Q: The target is a peptidase S24/S26A/S26B/S26C domain-containing protein from Bacteroidota.

Target sequence: MLQLLSERENEMYEPLQQPGATSGFPSPAQDYTQKRLHISQLLITDPTNTHYFRARGEELNKFHIRDNNILIVDKSIRLYHGATVICHAEGTWMIREVLLHQQDVLLSDKQNNLINLRHTQTRYTLWGVITWTCHNLHK

Starting minibinder: MKLSDLEISDEDLEIALFHMITVMKLAGESSVEGYKEIEDFTLIFEAEEEGDGYTLTMSVEENEEDDQ

Backbone model:
Amino acid sequence: MLQLLSERENEMYEPLQQPGATSGFPSPAQDYTQKRLHISQLLITDPTNTHYFRARGEELNKFHIRDNNILIVDKSIRLYHGATVICHAEGTWMIREVLLHQQDVLLSDKQNNLINLRHTQTRYTLWGVITWTCHNLHK
Amino acid sequence: MKLSDLEISDEDLEIALFHMITVMKLAGESSVEGYKEIEDFTLIFEAEEEGDGYTLTMSVEENEEDDQ
Repeated sequence: MLQLLSERENEMYEPLQQPGATSGFPSPAQDYTQKRLHISQLLITDPTNTHYFRARGEELNKFHIRDNNILIVDKSIRLYHGATVICHAEGTWMIREVLLHQQDVLLSDKQNNLINLRHTQTRYTLWGVITWTCHNLHK
Repeated sequence: MKLSDLEISDEDLEIALFHMITVMKLAGESSVEGYKEIEDFTLIFEAEEEGDGYTLTMSVEENEEDDQ
């Protein structure tokens, strides 16, 4: 069971804006052959798209999510293969792994449930990508 | 992979600390351990209140193989 912890955080706030600062990225396609992992690209977060959920129960152990863990979710991240997402269908919040296979998008619960979004009549909203799982250090 | 193999900026640490402090406040706790999976490894950030500030410790673990 998932409980959203913060709903007013995205009402905020104008970021500092500079004309032209939001455009004109160089094309990095030619540097991909010898990739170095740039950790800053993996940690960058937009506070207006950042949300926090509390997990309840033990049914999410396959995702290494335990009871009372807090999940940090980013709504601005584009889906990628292997992403763990919070999604919503028929009034229920759930966690799934996204598997991209050819042109299909599959949602897996890492158990026996695998849904192909191309072939389902149920409307799934892929709400955001889980970027962090947080544990209480003190028991 | 080792933590020394990663390019980690002061901005990255500030972002991580911001998240950990926010989680501590939302959870009502004075310490937290945050996990972020990156390809074949996981970054682990431990944050704890100390006096009038915070300490942040960072480590890395290789992910378990899951080729099922």

A: All structures and binding changes here come from computer modelling of the interface, not from measurement.

Q: The first round is Y35V+E37R, in the binder's first strand. Y35 pairs its backbone with target T133 and rests against H135, while E37 has no steady partner. Would binding be better or worse?

A: Better, by prediction, so this becomes the template for further edits. V35 keeps the backbone pairing, and R37 reaches target H64 as the pose shifts. That contact may help, though neither edit is tested alone.

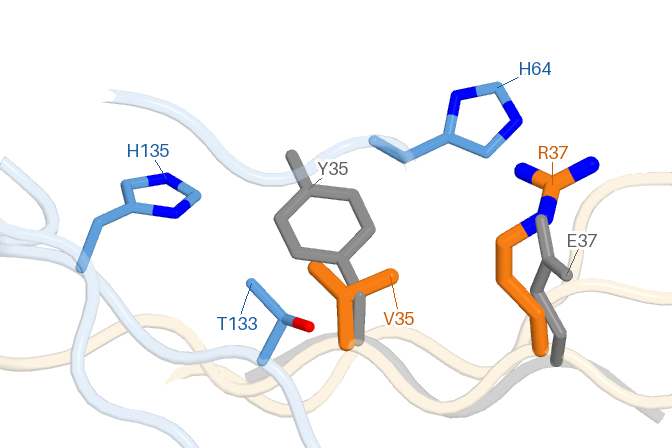
Y35V+E37R near target H64, T133 and H135, with old side chains gray, new ones orange and target residues blue. Dashes in these pictures mark polar contacts in a single prediction; the text goes by what most predictions agree on, which may be fewer bonds.

Q: In the first helix, E14 has no steady contact and K25 grazes target Y13. Does E14P+K25G compromise binding?

A: Yes, predicted binding weakens, and the template stays. P14 only brushes target L37, Q41 and L42, and G25 holds nothing. Proline and glycine both tend to destabilize helices, a likely cause.

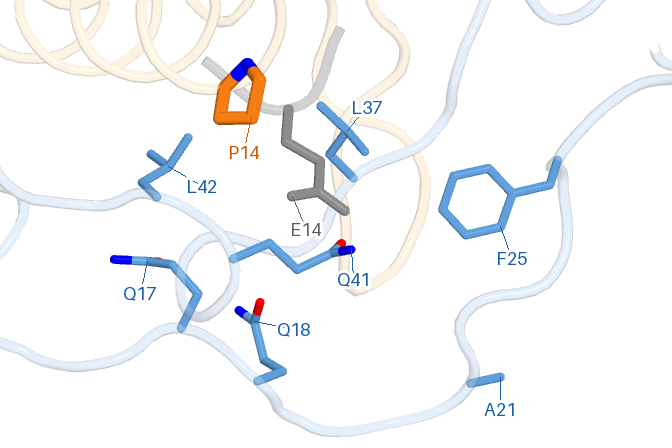
E14P with target L37, Q41 and L42.

Q: Helix residue H19 lies against target I72 and W132. Can I order H19M without worrying about losing binding?

A: Yes, binding is expected to improve, and the edit is kept. M19 retains both partners and adds target I44, while the shifted pose pairs binder E7 with the target backbone. Flexible, nonpolar methionine probably suits this greasy patch better.

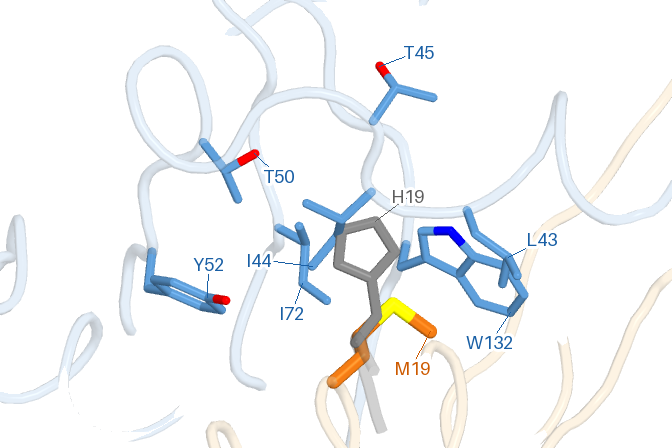
H19M among target I44, I72 and W132.

Q: Does I21T, at a helix position with no steady target contact, cost us anything?

A: No, predicted binding holds, but without a gain the template is unchanged. T21 finds no partner either, which probably explains the indifference.

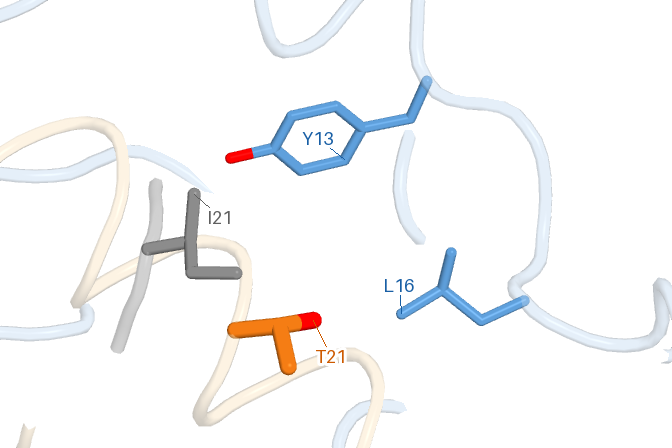
I21T with target Y13 and L16.

Q: Evaluate V35F+K36A in the first strand. V35 pairs with target T133, while K36 touches target L42 and W132 and hydrogen-bonds to the T131 backbone.

A: It probably matches the template in modelled binding and is not adopted. F35 adds target H135, while A36 keeps only W132. A gain and a loss may cancel.

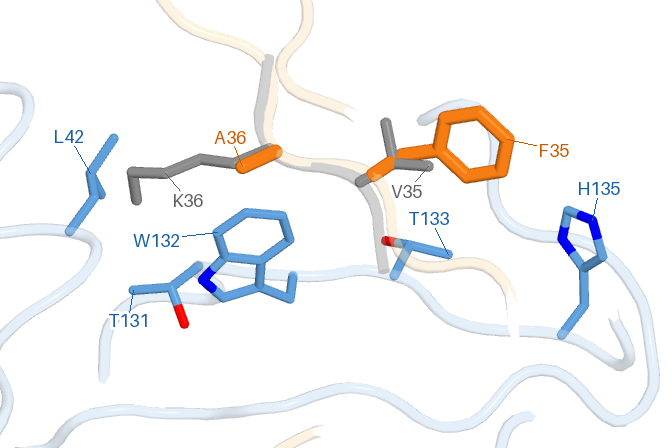
V35F+K36A with target L42, T131, W132 and H135.

Q: Would binding be better or worse after K36E, replacing that same lysine beside target L42, T131 and W132?

A: Far worse, the prediction says, so K36 stays. E36 hydrogen-bonds to target W132 but loses L42 and the T131 backbone bond. Since alanine is tolerated alongside V35F, the negative charge may be the main problem.

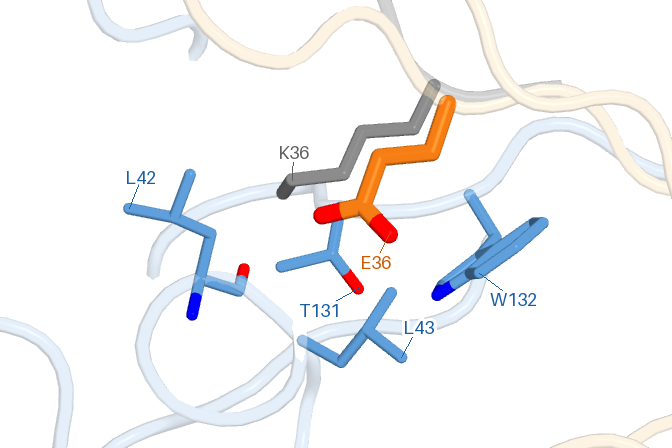
K36E with target L42, T131 and W132.

Q: Helix residue A27 touches target I70. In the strands, S31 hydrogen-bonds to target N136, E33 to target H135, and E48 to target H138. Does A27S+S31E+E33L+E48D compromise binding?

A: Yes, severely in the prediction, and it is dropped. The binder cannot be placed reliably, so there are no new contacts to read. Disturbing several hydrogen bonds at once may be responsible.

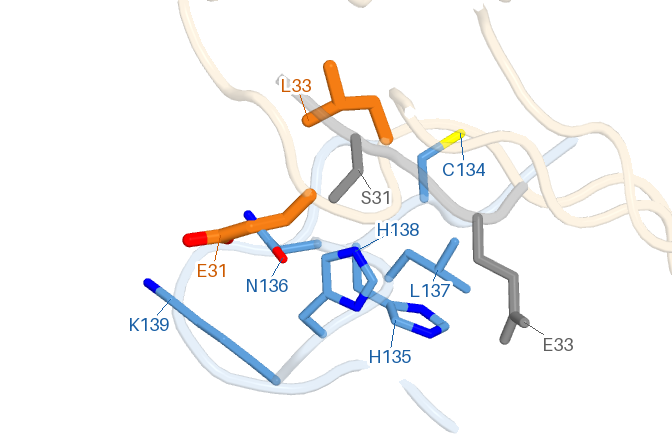
E33L and S31E overlaid on the template's pose, near target H135, N136 and L137.

Q: E33 also touches target L137, and binder L43, in the second strand, meets target I39, L42 and W132. Can I safely order E33L+L43F?

A: No, computed binding drops sharply, so the template stands. L33 keeps its backbone pairing with target H135 but loses the side-chain hydrogen bond, and F43 leaves target W132. Either loss could matter.

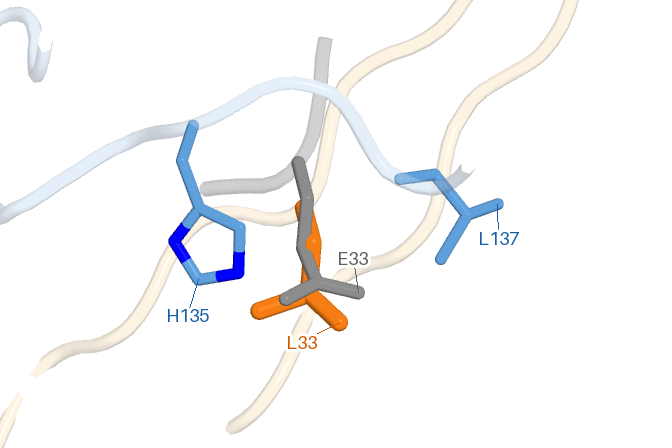
E33L beside target H135 and L137.

Q: Helix residue K25 currently has no steady partner. Does K25M cost us anything?

A: No cost is predicted, and no gain, so K25 remains. M25 settles against target Y13, a contact that apparently adds little.

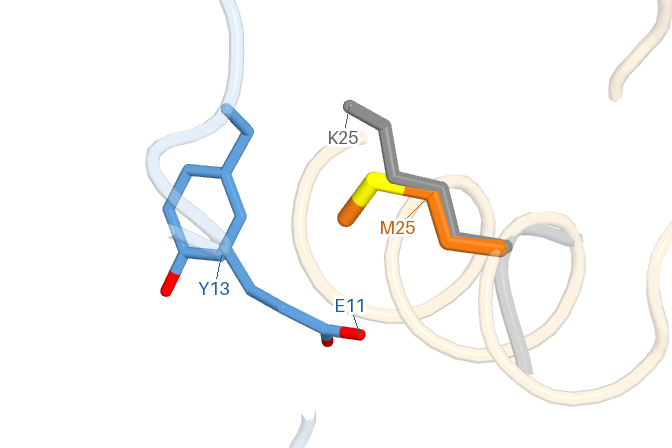
K25M with target E11 and Y13.

Q: Evaluate E33R+V35T, where the first strand pairs with target H135 and T133.

A: It is predicted to outperform the template, and replaces it. R33 preserves glutamate's contacts with target H135 and L137 despite the reversed charge. T35 adds a hydrogen bond to the target T133 backbone, plausibly reinforcing the pairing, though the two contributions are not separated.

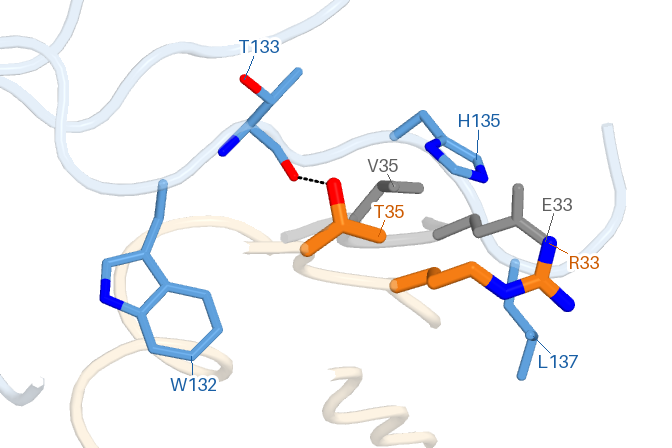
E33R+V35T along target T133, H135 and L137.

Q: Helix residue L26 leans on target Y52. Is binding better or worse after L26Y?

A: Neither: it is expected to be similar, and the template stays. Y26 adds target L5 and S6, and its backbone hydrogen-bonds to target R54. These extra contacts bring no evident benefit.

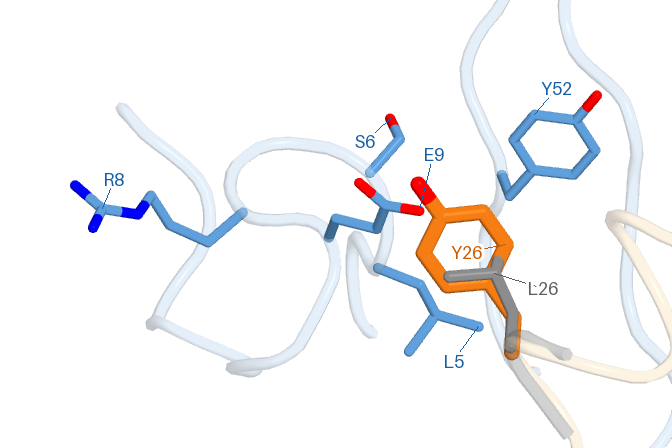
L26Y with target L5, S6 and Y52.

Q: Does L26Y+S31K compromise binding? Besides that leucine on target Y52, it replaces a strand serine that hydrogen-bonds to target N136 and the L137 backbone.

A: Yes, the predicted loss is large, and the pair is discarded. K31 pairs with the target L137 backbone but loses N136, and the binder's side-chain bonds to target H135 and H138 disappear. With L26Y neutral alone, the likely culprit is lysine, perhaps too long here.

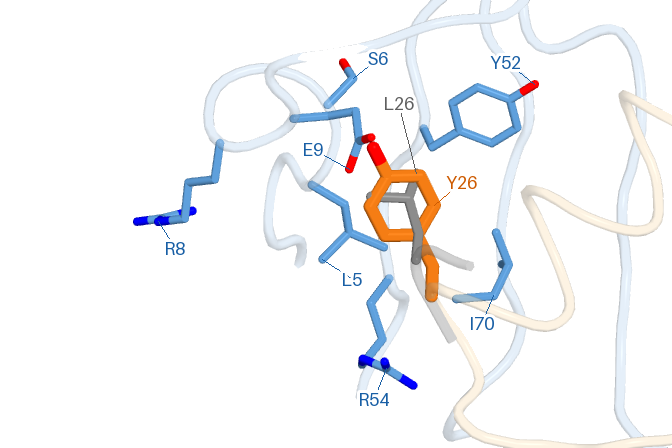
L26Y with target L5, Y52 and R54.

Q: K36 still contacts target L42, W132 and the T131 backbone. Can I order K36L without losing binding?

A: No, modelled binding falls, so lysine stays. L36 touches all three but cannot make the hydrogen bond. Alanine also lacks that bond, so leucine's branched shape may contribute.

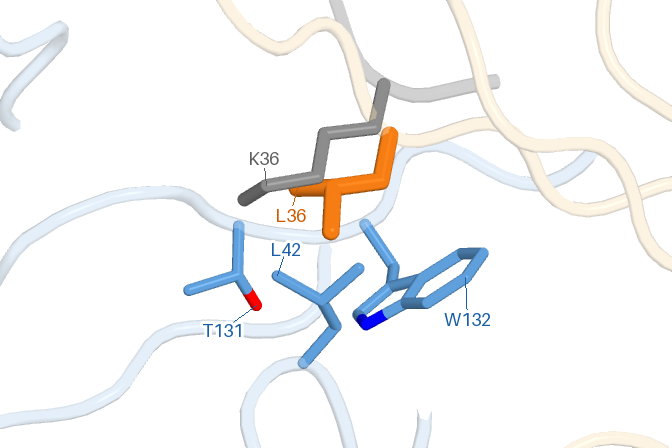
K36L against target L42, T131 and W132.

Q: In the helix, A16 grazes target L43, L26 touches target Y52, and A27 skims target R54 and I70. Strand residue G34 brushes target W132 to C134. Does A16M+L26Y+A27L+G34A cost us anything?

A: No, it gains predicted binding and becomes the template. M16 and A34 meet target W132, Y26 spans target L5, Y52 and I70, and L27 reaches target I70 and H135. Fuller hydrophobic packing probably outweighs lost contacts with target L37, though no single edit can be credited.

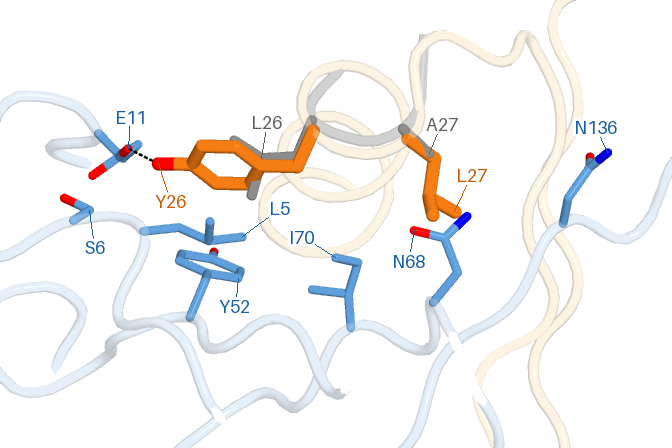
L26Y and A27L with target L5, Y52 and I70.

Q: Evaluate D12G+E29R. Helix residue D12 touches target L43, and loop residue E29 touches target N136.

A: It is expected to fall far short of the template and is set aside. R29 still meets target N136, but G12 loses its contact, and binder K36 loses its bond to target T131. Glycine may loosen the helix, although the charge reversal could also hurt.

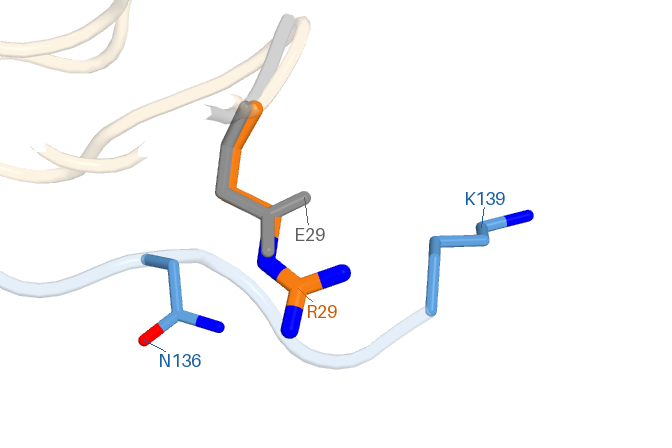
E29R near target N136 and K139.

Q: Loop residue L6 only grazes target I39, as second-strand E48 does target L137. Better or worse after L6F+E48M?

A: Similar, by prediction, so neither is kept. F6 has no steady partner and M48 still just brushes target L137, suggesting both positions are peripheral in this template.

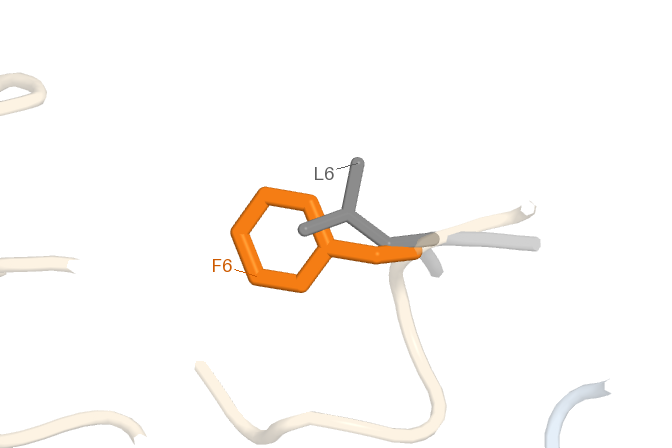
L6F, with no target residue close enough to draw.

Q: In the strands, R37 hydrogen-bonds to target H64 and E46 rests on target L137. Does R37K+E46H compromise binding?

A: Yes, computed binding declines, and the template stays. K37 hardly reaches target H64, H46 loses its contact, and binder S31 releases target N136 and L137. Lysine may be a poor substitute for arginine's broad, flat tip, but E46H could matter as much.

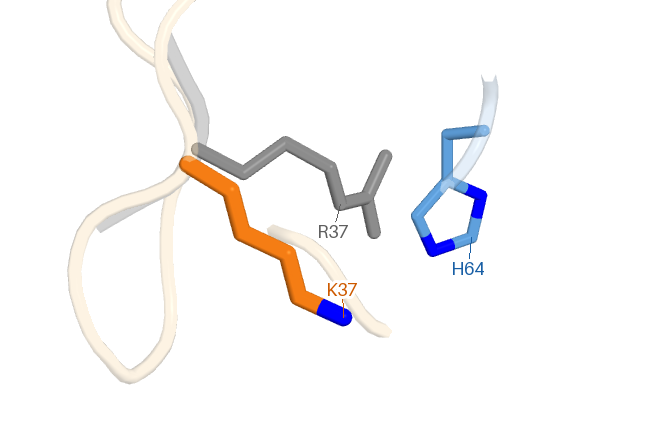
R37K beside target H64.

Q: Loop residues D5 and S9 have no steady contacts, E29 touches target N136, and strand residue V32 skims target C134, H135 and L137. Is D5Y+S9H+E29Q+V32Q safe to order?

A: No, a steep drop is predicted, and it is rejected. No dependable pose emerges, so contacts cannot explain the loss.

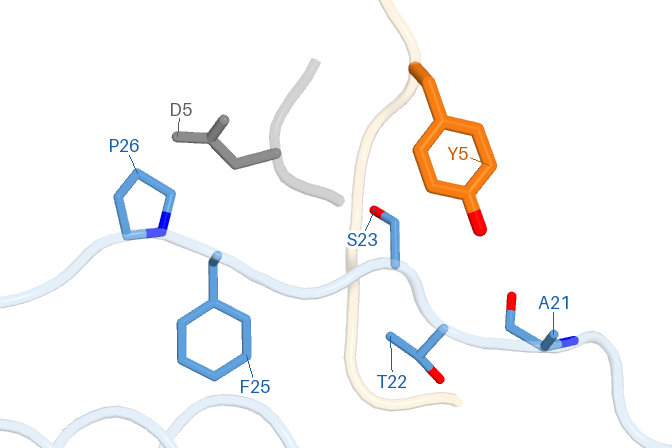
D5Y overlaid on the template's pose, near target A21, S23 and F25.

Q: Which design comes out best overall?

A: The one carrying A16M+H19M+L26Y+A27L+E33R+G34A+Y35T+E37R. Its interface is confidently modelled, and it is predicted to bind far better than the start.

Its sequence: MKLSDLEISDEDLEIMLFMMITVMKYLGESSVRATKRIEDFTLIFEAEEEGDGYTLTMSVEENEEDDQ

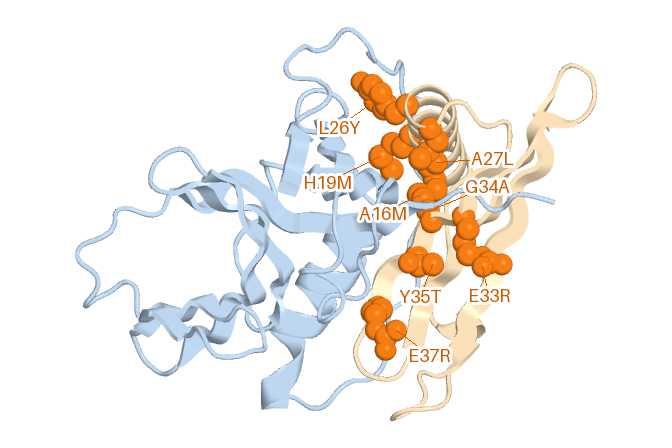
The final complex, with the target pale blue, the binder pale orange and side chains changed from the start as orange spheres.

Q: What does this target want from a binder?

A: The predictions favor a hydrophobic helix face beside a paired strand. Binder M16, M19, V23, Y26 and L27 supply nonpolar or aromatic side chains over target Y52, I70, I72 and W132, and binder A34, L43 and F45 also gather around that tryptophan.

Binder positions 33 and 35 pair their backbones with target H135 and T133. Along this strand, the predictions favor hydrogen-bonding side chains: small serine at 31, a long polar residue at 33, threonine at 35, lysine at 36 and arginine at 37. Several of these preferences rest on combined edits.

They disfavor glutamate or leucine at 36 and, less certainly, long charged residues at 31, leucine at 33, and proline or glycine in the helix. Extra contacts alone, as with K25M, need not improve predicted binding.